Engineer: The target is bacterial small ribosomal subunit protein uS10: MEERIRIKLRSYDHKALDESVKKIIEAVKRTGGVVKGPIPLPTRRRVWVVIRSPHKFDQSKEHFEIREHKRLIDIVRYTPQTIEALMGVQLPAGVDVEIKTQ

The starting antibody Fv, numbered sequentially along each chain, is: VH: EVQLVQSGAEVKKPGASVKVSCKASGYNFTRQVVHWVRQAPGQGLEWIGGILAGLDLKFYRRKFQGRVTMTADTSTSTVYMELSSLRSEDTAVYYCARWPSNKIGAFAYWGQGTLVTVSS VL: DVQVTQSPSSLSASVGDRVTITCRSSQSLVYSDGTNYLSWYLHKPGKAPQLLIYEASNRASGVPDRFSGSGSGTDFTLTISSLQPEDFATYYCQQQKGKTYTFGQGTKVEIK

In silico complex, binder last:
């Protein structure tokens, strides 16, 4: 009976991510569910270098990075109504959601 | 249009099992709980349980725990309810039902019902 | 399990009558947002149940406005303001709080 539901959210847009976390928590709490979190997970940072000019006397370089933000939410108490509310949450584009039972 | 179409009537002997199907169409099958409700002759409605196919999450009323098994086949958008160790009091019409996506806890969509008769 | 009990078990009425059915829950059905998780259904033999009222007081789509629900917490009422011939049926309340969903035992509304 006591499987937890673990929700992992990822997005390169931290504003959309935090908005999505809020929506999920509200849906769970509205139906009497109990959450733990949100727990921010380490931000994944990808960096690469692009040579801006191929001219041999110009050594200018640009550093590009993207940051993937992550949040973790555990649902530790829930009802079928909680699950229906959770599955009905609409999230903005660019937010990736993984939902698993544990 | 949301539709829930159930398998046909069944006659079973005591001690046997029955498996009733509910084929869903017109919505994202994996994101909605499909519930099962029955009505025995002369009795009221009785919630049995439900399944969320997308997470294989199952909810069984305690009375049926140990005798009921719910499964889903996402390739055919079909939910199954199997009730084992049948008794005469399990004679009933069995319905699948679901909520509208925007109104939690309200069974707005019902299958046509499946009569299961348990007799010797 | 949360239990719900309807009253009366049956009643006889004439077309045009005002009908009131009550549902009492063993636990409060209100959640933190003020929503009461209780529904009302109409059921006729040979047909699937029909949703009438959700969240204690909201009329489902296509349901005539002679049907109304009220109440909060543990005590809820379905009212039919002017009974029509198609309203002779059995009515059920259903609680939607907690891990299981339970129906009341039903109220049969019969023609007098």
């Amino acid at each position: 009976m006591e499987e937890r539901i673990r929700i992992k959210l990822r997005s390169y847009d931290h504003k959309a991510l935090d908005e999505s976390v809020k929506k999920i928590i509200e849906a769970v709490k509205r139906t009497g569910g109990v959450v733990k979190g949100p727990i921010p997970l380490p931000t994944r940072r990808r960096v690469w270098v692009v040579i801006r000019s191929p001219h041999k006397f110009d050594q200018s370089k640009e550093h590009f990075e993207i940051r993937e933000h992550k949040r973790l939410i555990d649902i530790v108490r829930y009802t079928p109504q909680t699950i229906e509310a959770l599955m009905g949450v609409q999230l903005p584009a660019g937010v990736d959601v993984e939902i698993k039972t544990q | 249009e949301v539709q829930l179409v159930q398998s046909g009537a069944e006659v079973k002997k005591p001690g046997a099992s029955v498996k009733v199907s509910c084929k869903a169409s017109g919505y994202n099958f994996t994101r909605q709980v499909v519930h099962w409700v029955r009505q025995a002759p002369g009795q009221g409605l009785e919630w049995i349980g439900g399944i969320l196919a997308g997470l294989d999450l199952k909810f069984y009323r305690r009375k049926f725990q140990g005798r009921v098994t719910m499964t889903a086949d996402t390739s055919t958008s079909t939910v199954y309810m199997e009730l084992s160790s049948l008794r005469s009091e399990d004679t009933a019409v069995y319905y699948c039902a679901r909520w509208p996506s925007n109104k939690i806890g309200a069974f707005a969509y019902w299958g046509q019902g499946t009569l299961v008769t348990v007799s010797s | 399990d949360v239990q719900v009990t309807q009253s009366p078990s049956s009643l006889s009425a004439s077309v045009g009558d005002r009908v009131t059915i009550t549902c009492r829950s063993s636990q409060s059905l209100v959640y933190s947002d003020g929503t009461n998780y209780l529904s009302w259904y109409l059921h006729k033999p040979g047909k699937a149940p029909q949703l009438l009222i959700y969240e204690a007081s909201n009329r489902a789509s296509g349901v005539p406005d002679r049907f109304s629900g009220s109440g909060s917490g543990t005590d809820f009422t379905l009212t039919i303001s002017s009974l029509q011939p198609e309203d002779f049926a059995t009515y059920y309340c259903q609680q939607q709080k907690g891990k299981t969903y339970t129906f009341g035992q039903g109220t049969k509304v019969e023609i007098k």

Analyst: Every structure and outcome here is a computed prediction, not a laboratory measurement.

Engineer: The first candidate combines VH F59K and VL Y37Q. VH Phe59 rests on target Tyr78 and Pro80, while VL Tyr37 touches target Gln81 and hydrogen-bonds to the Arg30 backbone. What happens?

Analyst: The predicted effect is strongly negative, so the start remains the running best. Neither new residue can be placed reliably, and this pair alone cannot show which is responsible.

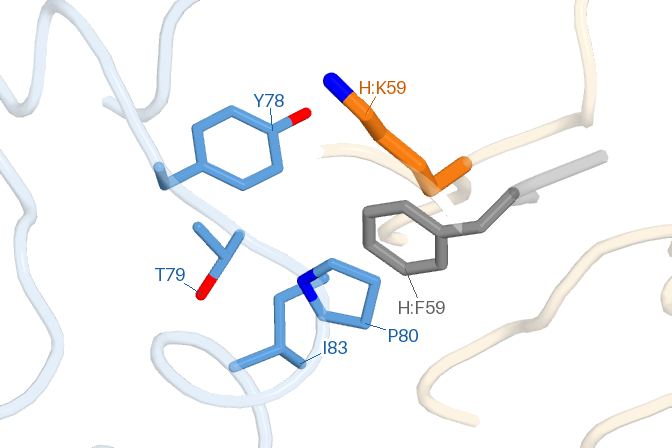
VH F59K near target Tyr78, Pro80 and Ile83, with the old side chain gray, the new one orange and target residues blue. Only one of the repeated predictions is pictured each time, with dashes for its possible hydrogen bonds; some don't hold up in repeat predictions, and the text doesn't count them.

Engineer: What about VL Y37H with VL G98L? VL Tyr37 meets target Arg30 and Gln81, and VL Gly98 only grazes target Thr79 and Pro80.

Analyst: The prediction is about level, and neither change is kept. VL His37 has no consistent partner and VL Leu98 just brushes target Gln81. VH Trp47 gains target Pro80, perhaps offsetting losses that include the salt bridge from VL Lys99 to target Glu2.

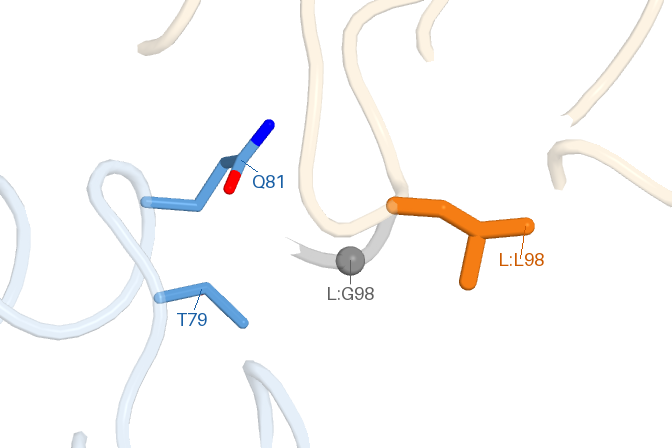
VL G98L beside target Thr79 and Gln81.

Engineer: VL Tyr101 lies against target Pro80 and hydrogen-bonds to the Gln81 backbone. How does VL Y101N fare?

Analyst: It makes little predicted difference, so tyrosine stays. Asparagine scarcely reaches target Gln81, which suggests that the ring's contacts are dispensable here.

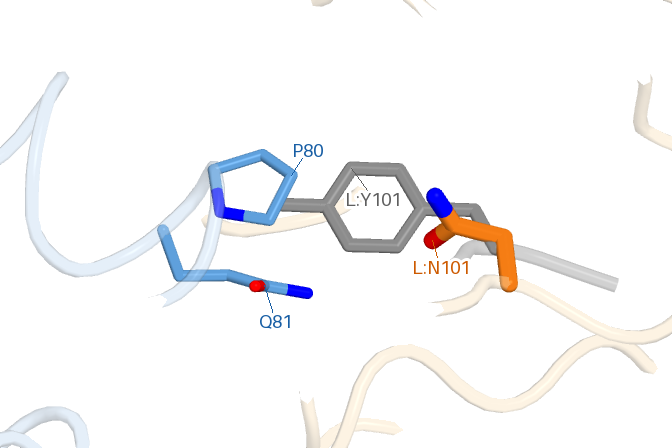
VL Y101N with target Pro80 and Gln81.

Engineer: And VL Y37Q alone, replacing the tyrosine that contacts target Arg30 and Gln81?

Analyst: The modelled interaction gets stronger, making this the running best. VL Gln37 hydrogen-bonds to target Gln81, as does VL Tyr31. A flexible amide may suit that polar partner better than a ring. This also points to VH F59K as the likely problem in the first candidate.

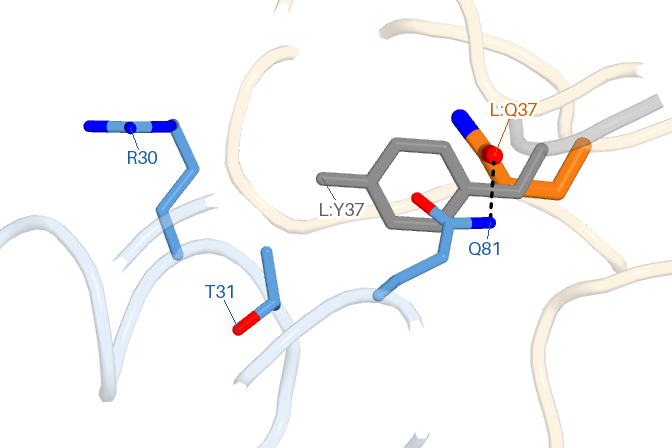
VL Y37Q among target Arg30, Thr31 and Gln81.

Engineer: VH Phe59 now covers target Tyr78, Thr79 and Pro80. What does VH F59H do?

Analyst: It gives a far poorer predicted binder and is dropped. Histidine's placement is uncertain, but as with lysine, the likely trouble is polarity against a largely nonpolar patch.

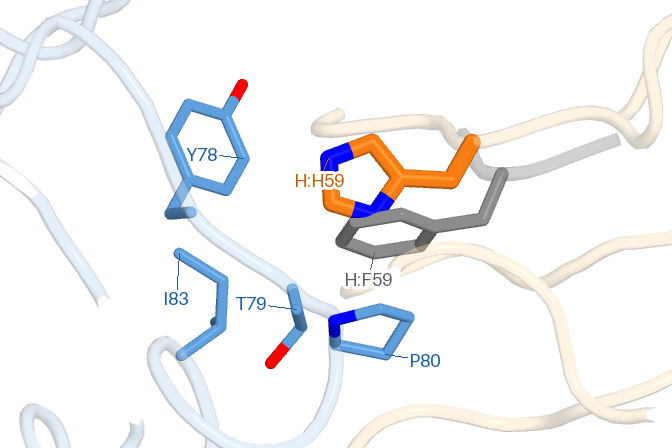
VH F59H near target Tyr78, Thr79, Pro80 and Ile83.

Engineer: Next come VH V33L and VL Q96S. VH Val33 touches target Glu84 and hydrogen-bonds to it through its backbone, while the VL Gln96 backbone bonds to target Gln81.

Analyst: The predicted effect is positive, and both join the running best. VH Leu33 loses the hydrogen bond but spans target Pro80, Ile83 and Glu84, while VH His35 and VH Leu52 give up contacts there. VL Ser96 keeps its backbone bond. Leucine's longer reach may help, though neither change can be credited alone.

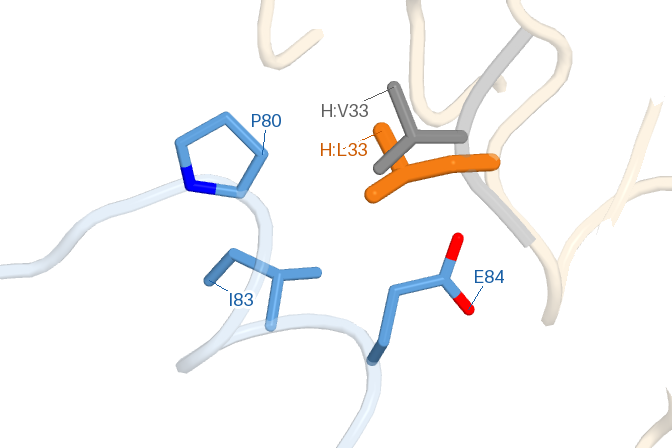
VH V33L with target Pro80, Ile83 and Glu84.

Engineer: VH His35 hydrogen-bonds to target Glu84. What follows from VH H35W?

Analyst: The modelled interaction gets much weaker, so histidine stays. Tryptophan leans on target Pro80 and forfeits the bond, while VH Leu57 loses target Tyr78 and VH Phe59 loses target Thr79. Its bulk probably disturbs the surrounding fit.

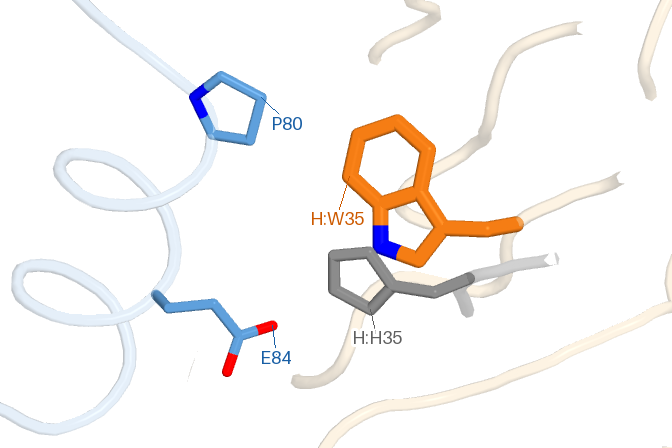
VH H35W beside target Pro80 and Glu84.

Engineer: How about VH L33Y, where leucine contacts target Pro80, Ile83 and Glu84?

Analyst: That is a poorer predicted binder, and leucine remains. Tyrosine keeps those partners and restores the backbone bond to target Glu84, but VH Leu57 loses target Tyr78 and VH Phe59 loses target Ile83. The ring may crowd its neighbours.

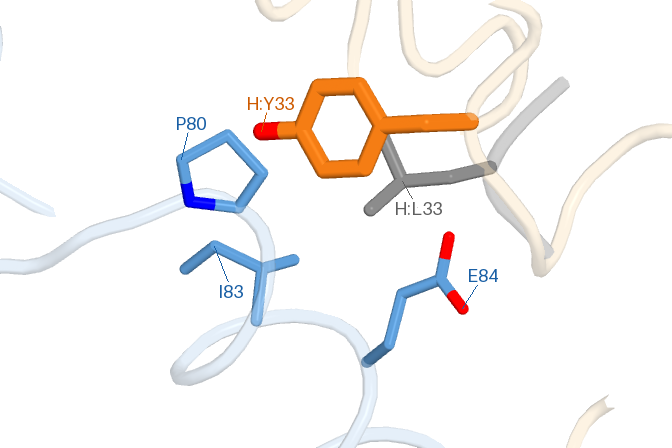
VH L33Y with target Pro80, Ile83 and Glu84.

Engineer: Consider VH F59I with VL Y101Q. VH Phe59 covers target Tyr78, Thr79, Pro80 and Ile83. VL Tyr101 touches target Pro80 and Gln81, bonding to the latter's backbone.

Analyst: The predicted effect is roughly neutral, and the running best stands. VH Ile59 keeps target Tyr78, Pro80 and Ile83, and VL Gln101 keeps target Pro80. Set beside lysine and histidine, isoleucine suggests that VH position 59 needs hydrophobicity more than aromaticity.

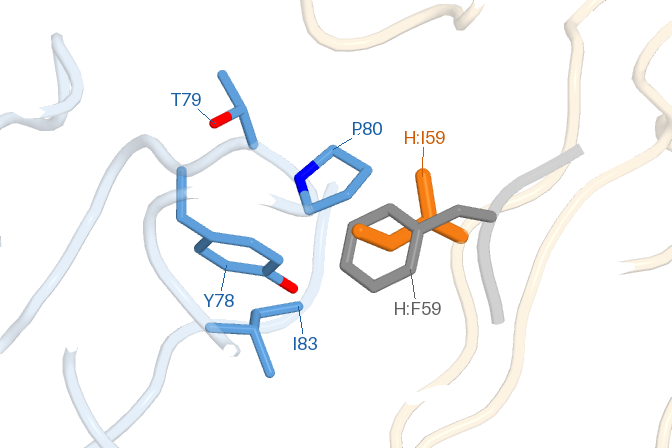
VH F59I near target Tyr78, Thr79, Pro80 and Ile83.

Engineer: VH Trp99 sits against target Gln81 and Glu84. What does VH W99R bring?

Analyst: A better predicted binder, which becomes the running best. Arginine forms a salt bridge with target Glu84 and hydrogen-bonds to its backbone, while the VL Thr100 backbone gains a bond to target Gln81. A positive charge plausibly complements the carboxylate as tryptophan cannot.

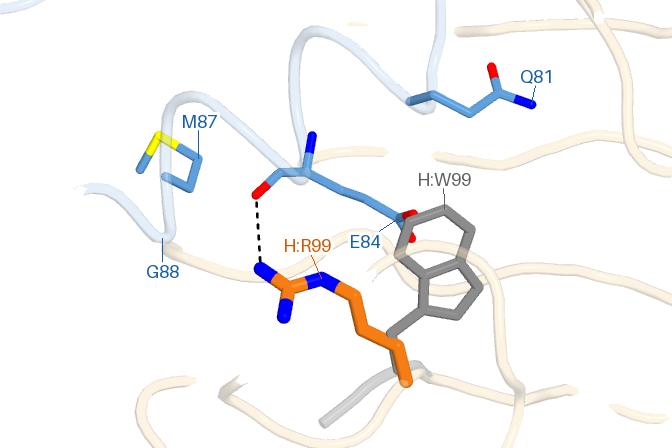
VH W99R among target Gln81, Glu84, Met87 and Gly88.

Engineer: Then take VH R99F with VL Y31N. VH Arg99 pairs with target Glu84, and VL Tyr31 rests on target Arg30 and Thr31.

Analyst: Together they weaken the modelled interaction, so neither is kept. VH Phe99 touches target Glu84 without the polar bonds, and VL Asn31 trades the tyrosine's packing for a hydrogen bond to target Gln81. The missing salt bridge is a plausible cause, but either change could contribute.

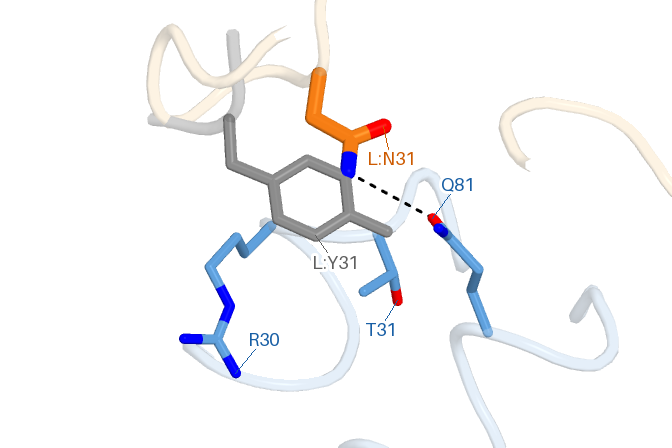
VL Y31N with target Arg30, Thr31 and Gln81.

Engineer: VL Ser96 bonds to target Gln81 through its backbone. What about VL S96A?

Analyst: The prediction hardly moves, and serine stays. Alanine makes the same backbone bond, so the hydroxyl appears unnecessary.

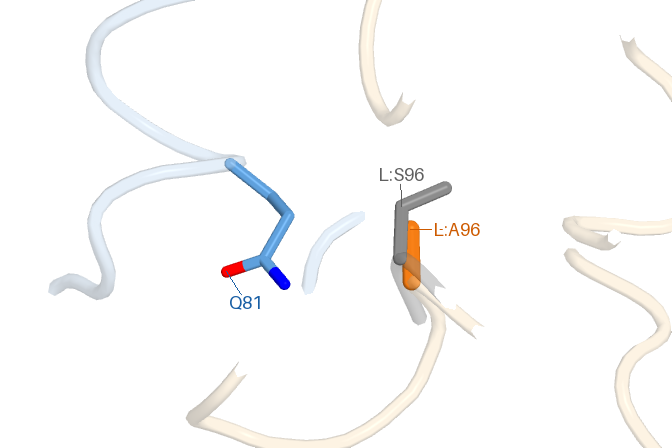
VL S96A beside target Gln81.

Engineer: VH Leu55 contacts target Ile99. How does VH L55Y compare?

Analyst: Its predicted effect is negative, and it is set aside. Tyrosine keeps target Ile99 and adds Met87, so the contacts do not explain the decline.

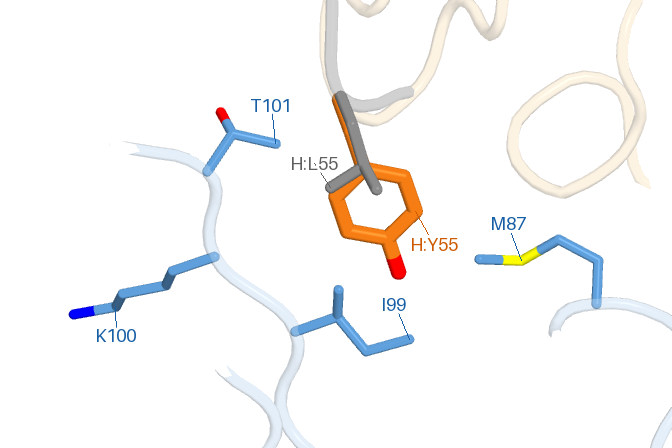
VH L55Y near target Met87 and Ile99.

Engineer: And VH L55D, replacing that same leucine against target Ile99?

Analyst: The modelled interaction gets far weaker, so leucine is retained. Aspartate only skims target Ile99 and Thr101. A short, charged side chain is probably ill suited to this hydrophobic spot on the strand.

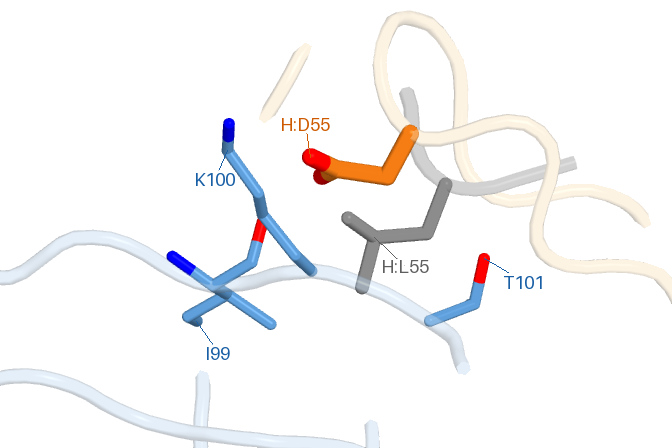
VH L55D alongside target Ile99, Lys100 and Thr101.

Engineer: Another candidate pairs VH R31K with VL K97Y. VH Arg31 lies against target Met87 and bonds to its backbone, while VL Lys97 hardly reaches target Gln81.

Analyst: Predicted binding is about the same, and neither carries forward. VH Lys31 retains only a glancing contact with target Met87, and VL Tyr97 stays marginal. The arginine's hydrogen bond seems to matter little.

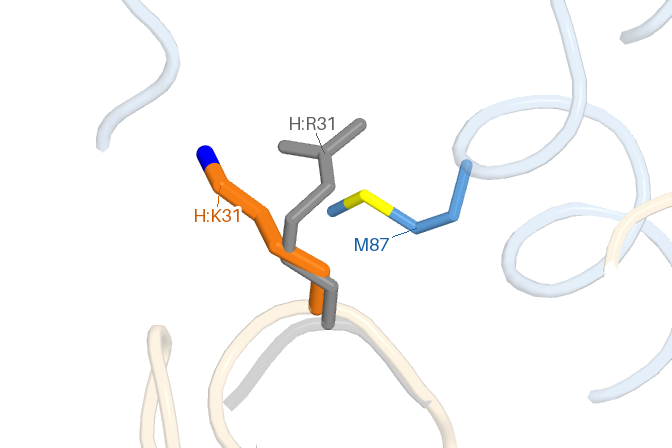
VH R31K beside target Met87.

Engineer: What does VL S96Y do, given the serine's backbone bond to target Gln81?

Analyst: It makes a poorer predicted binder, leaving the running best unchanged. That bond disappears, as does the one from VL Thr100 to target Gln81. Glutamine, serine and alanine all support the bond at VL position 96, so a bulky ring may displace the loop.

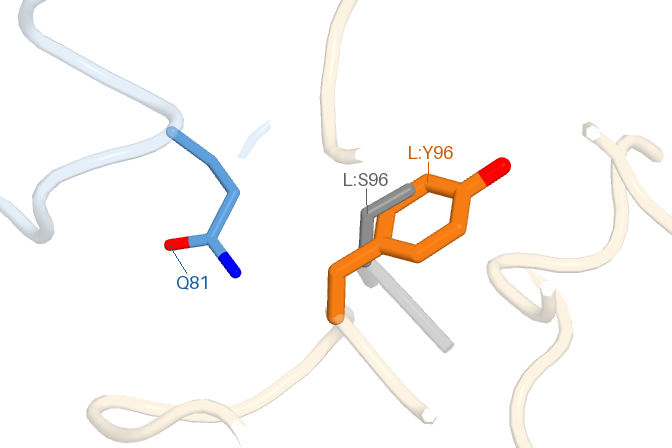
VL S96Y with target Gln81.

Engineer: What about VH R99E with VL Y101F? VH Arg99 has its salt bridge to target Glu84. VL Tyr101 now hydrogen-bonds to that glutamate too, and touches target Pro80 and Gln81.

Analyst: The predicted effect is strongly negative, and both are dropped. VH Glu99 has no stable contact, VL Phe101 keeps only target Pro80, and VH His35 loses its bond to target Glu84. Repulsion between the glutamates is the likeliest reason, although the lost hydroxyl may contribute.

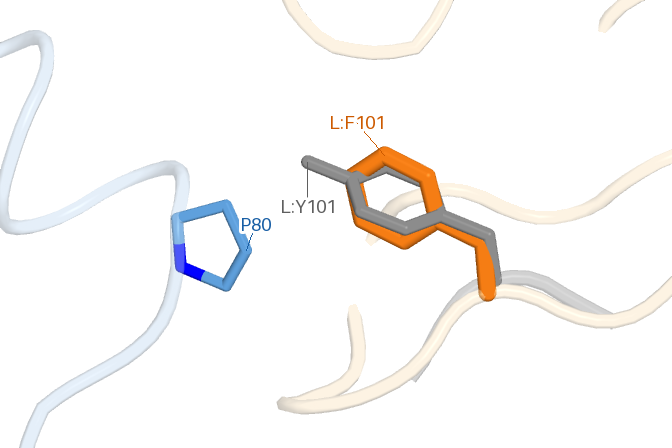
VL Y101F near target Pro80, with the old binder laid onto the new pose.

Engineer: And VH L55F, where leucine meets target Ile99?

Analyst: The modelled interaction gets weaker, so leucine stays. Phenylalanine touches target Met87 and Ile99, while VL Thr100 loses its bond to target Gln81. Together with tyrosine, this hints that rings fit less well here despite reaching further.

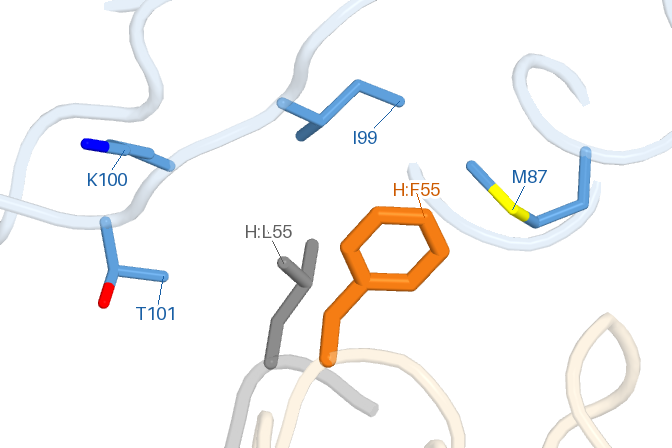
VH L55F near target Met87 and Ile99.

Engineer: Which design is best overall?

Analyst: The one carrying VH V33L, VH W99R, VL Y37Q and VL Q96S. It is a far better predicted binder than the start, with moderate confidence in its modelled interface. Its sequence is: VH: EVQLVQSGAEVKKPGASVKVSCKASGYNFTRQLVHWVRQAPGQGLEWIGGILAGLDLKFYRRKFQGRVTMTADTSTSTVYMELSSLRSEDTAVYYCARRPSNKIGAFAYWGQGTLVTVSS VL: DVQVTQSPSSLSASVGDRVTITCRSSQSLVYSDGTNQLSWYLHKPGKAPQLLIYEASNRASGVPDRFSGSGSGTDFTLTISSLQPEDFATYYCQQSKGKTYTFGQGTKVEIK

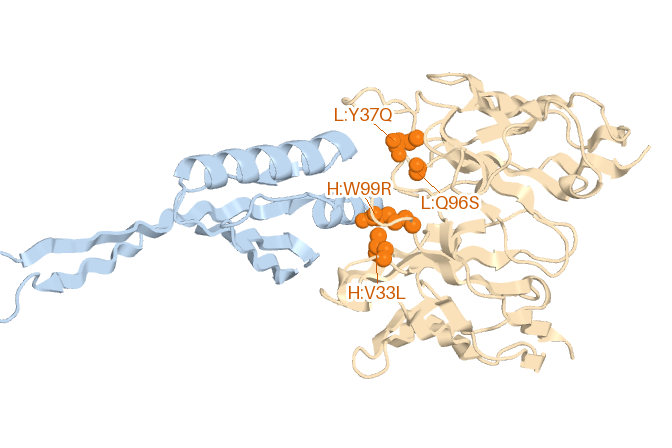
The whole final complex, with the target pale blue, the binder pale orange and side chains that differ from the start as orange spheres.

Engineer: What does this target want from a binder?

Analyst: The predictions favor polar partners for Glu84 and Gln81 on the target's helix. Glu84 takes a positive arginine at VH position 99, supported by a hydrogen bond from VH His35. Gln81 is held by the backbone of the third VL binding loop, where a small serine or alanine suits position 96. Glutamine is favored at VL position 37, although its direct bond does not persist in the final model.

Around the target's Tyr78, Pro80, Ile83 and Ile99, they favor hydrophobic side chains of matching size: leucine at VH positions 33 and 55, and phenylalanine or possibly isoleucine at VH position 59. VH position 31 and VL positions 97 and 101 look more tolerant in the backgrounds where their changes are neutral.

The predictions disfavor polar residues at VH position 59, acidic ones at VH position 55 and probably 99, and bulky rings at VH positions 33, 35 and 55 or VL position 96.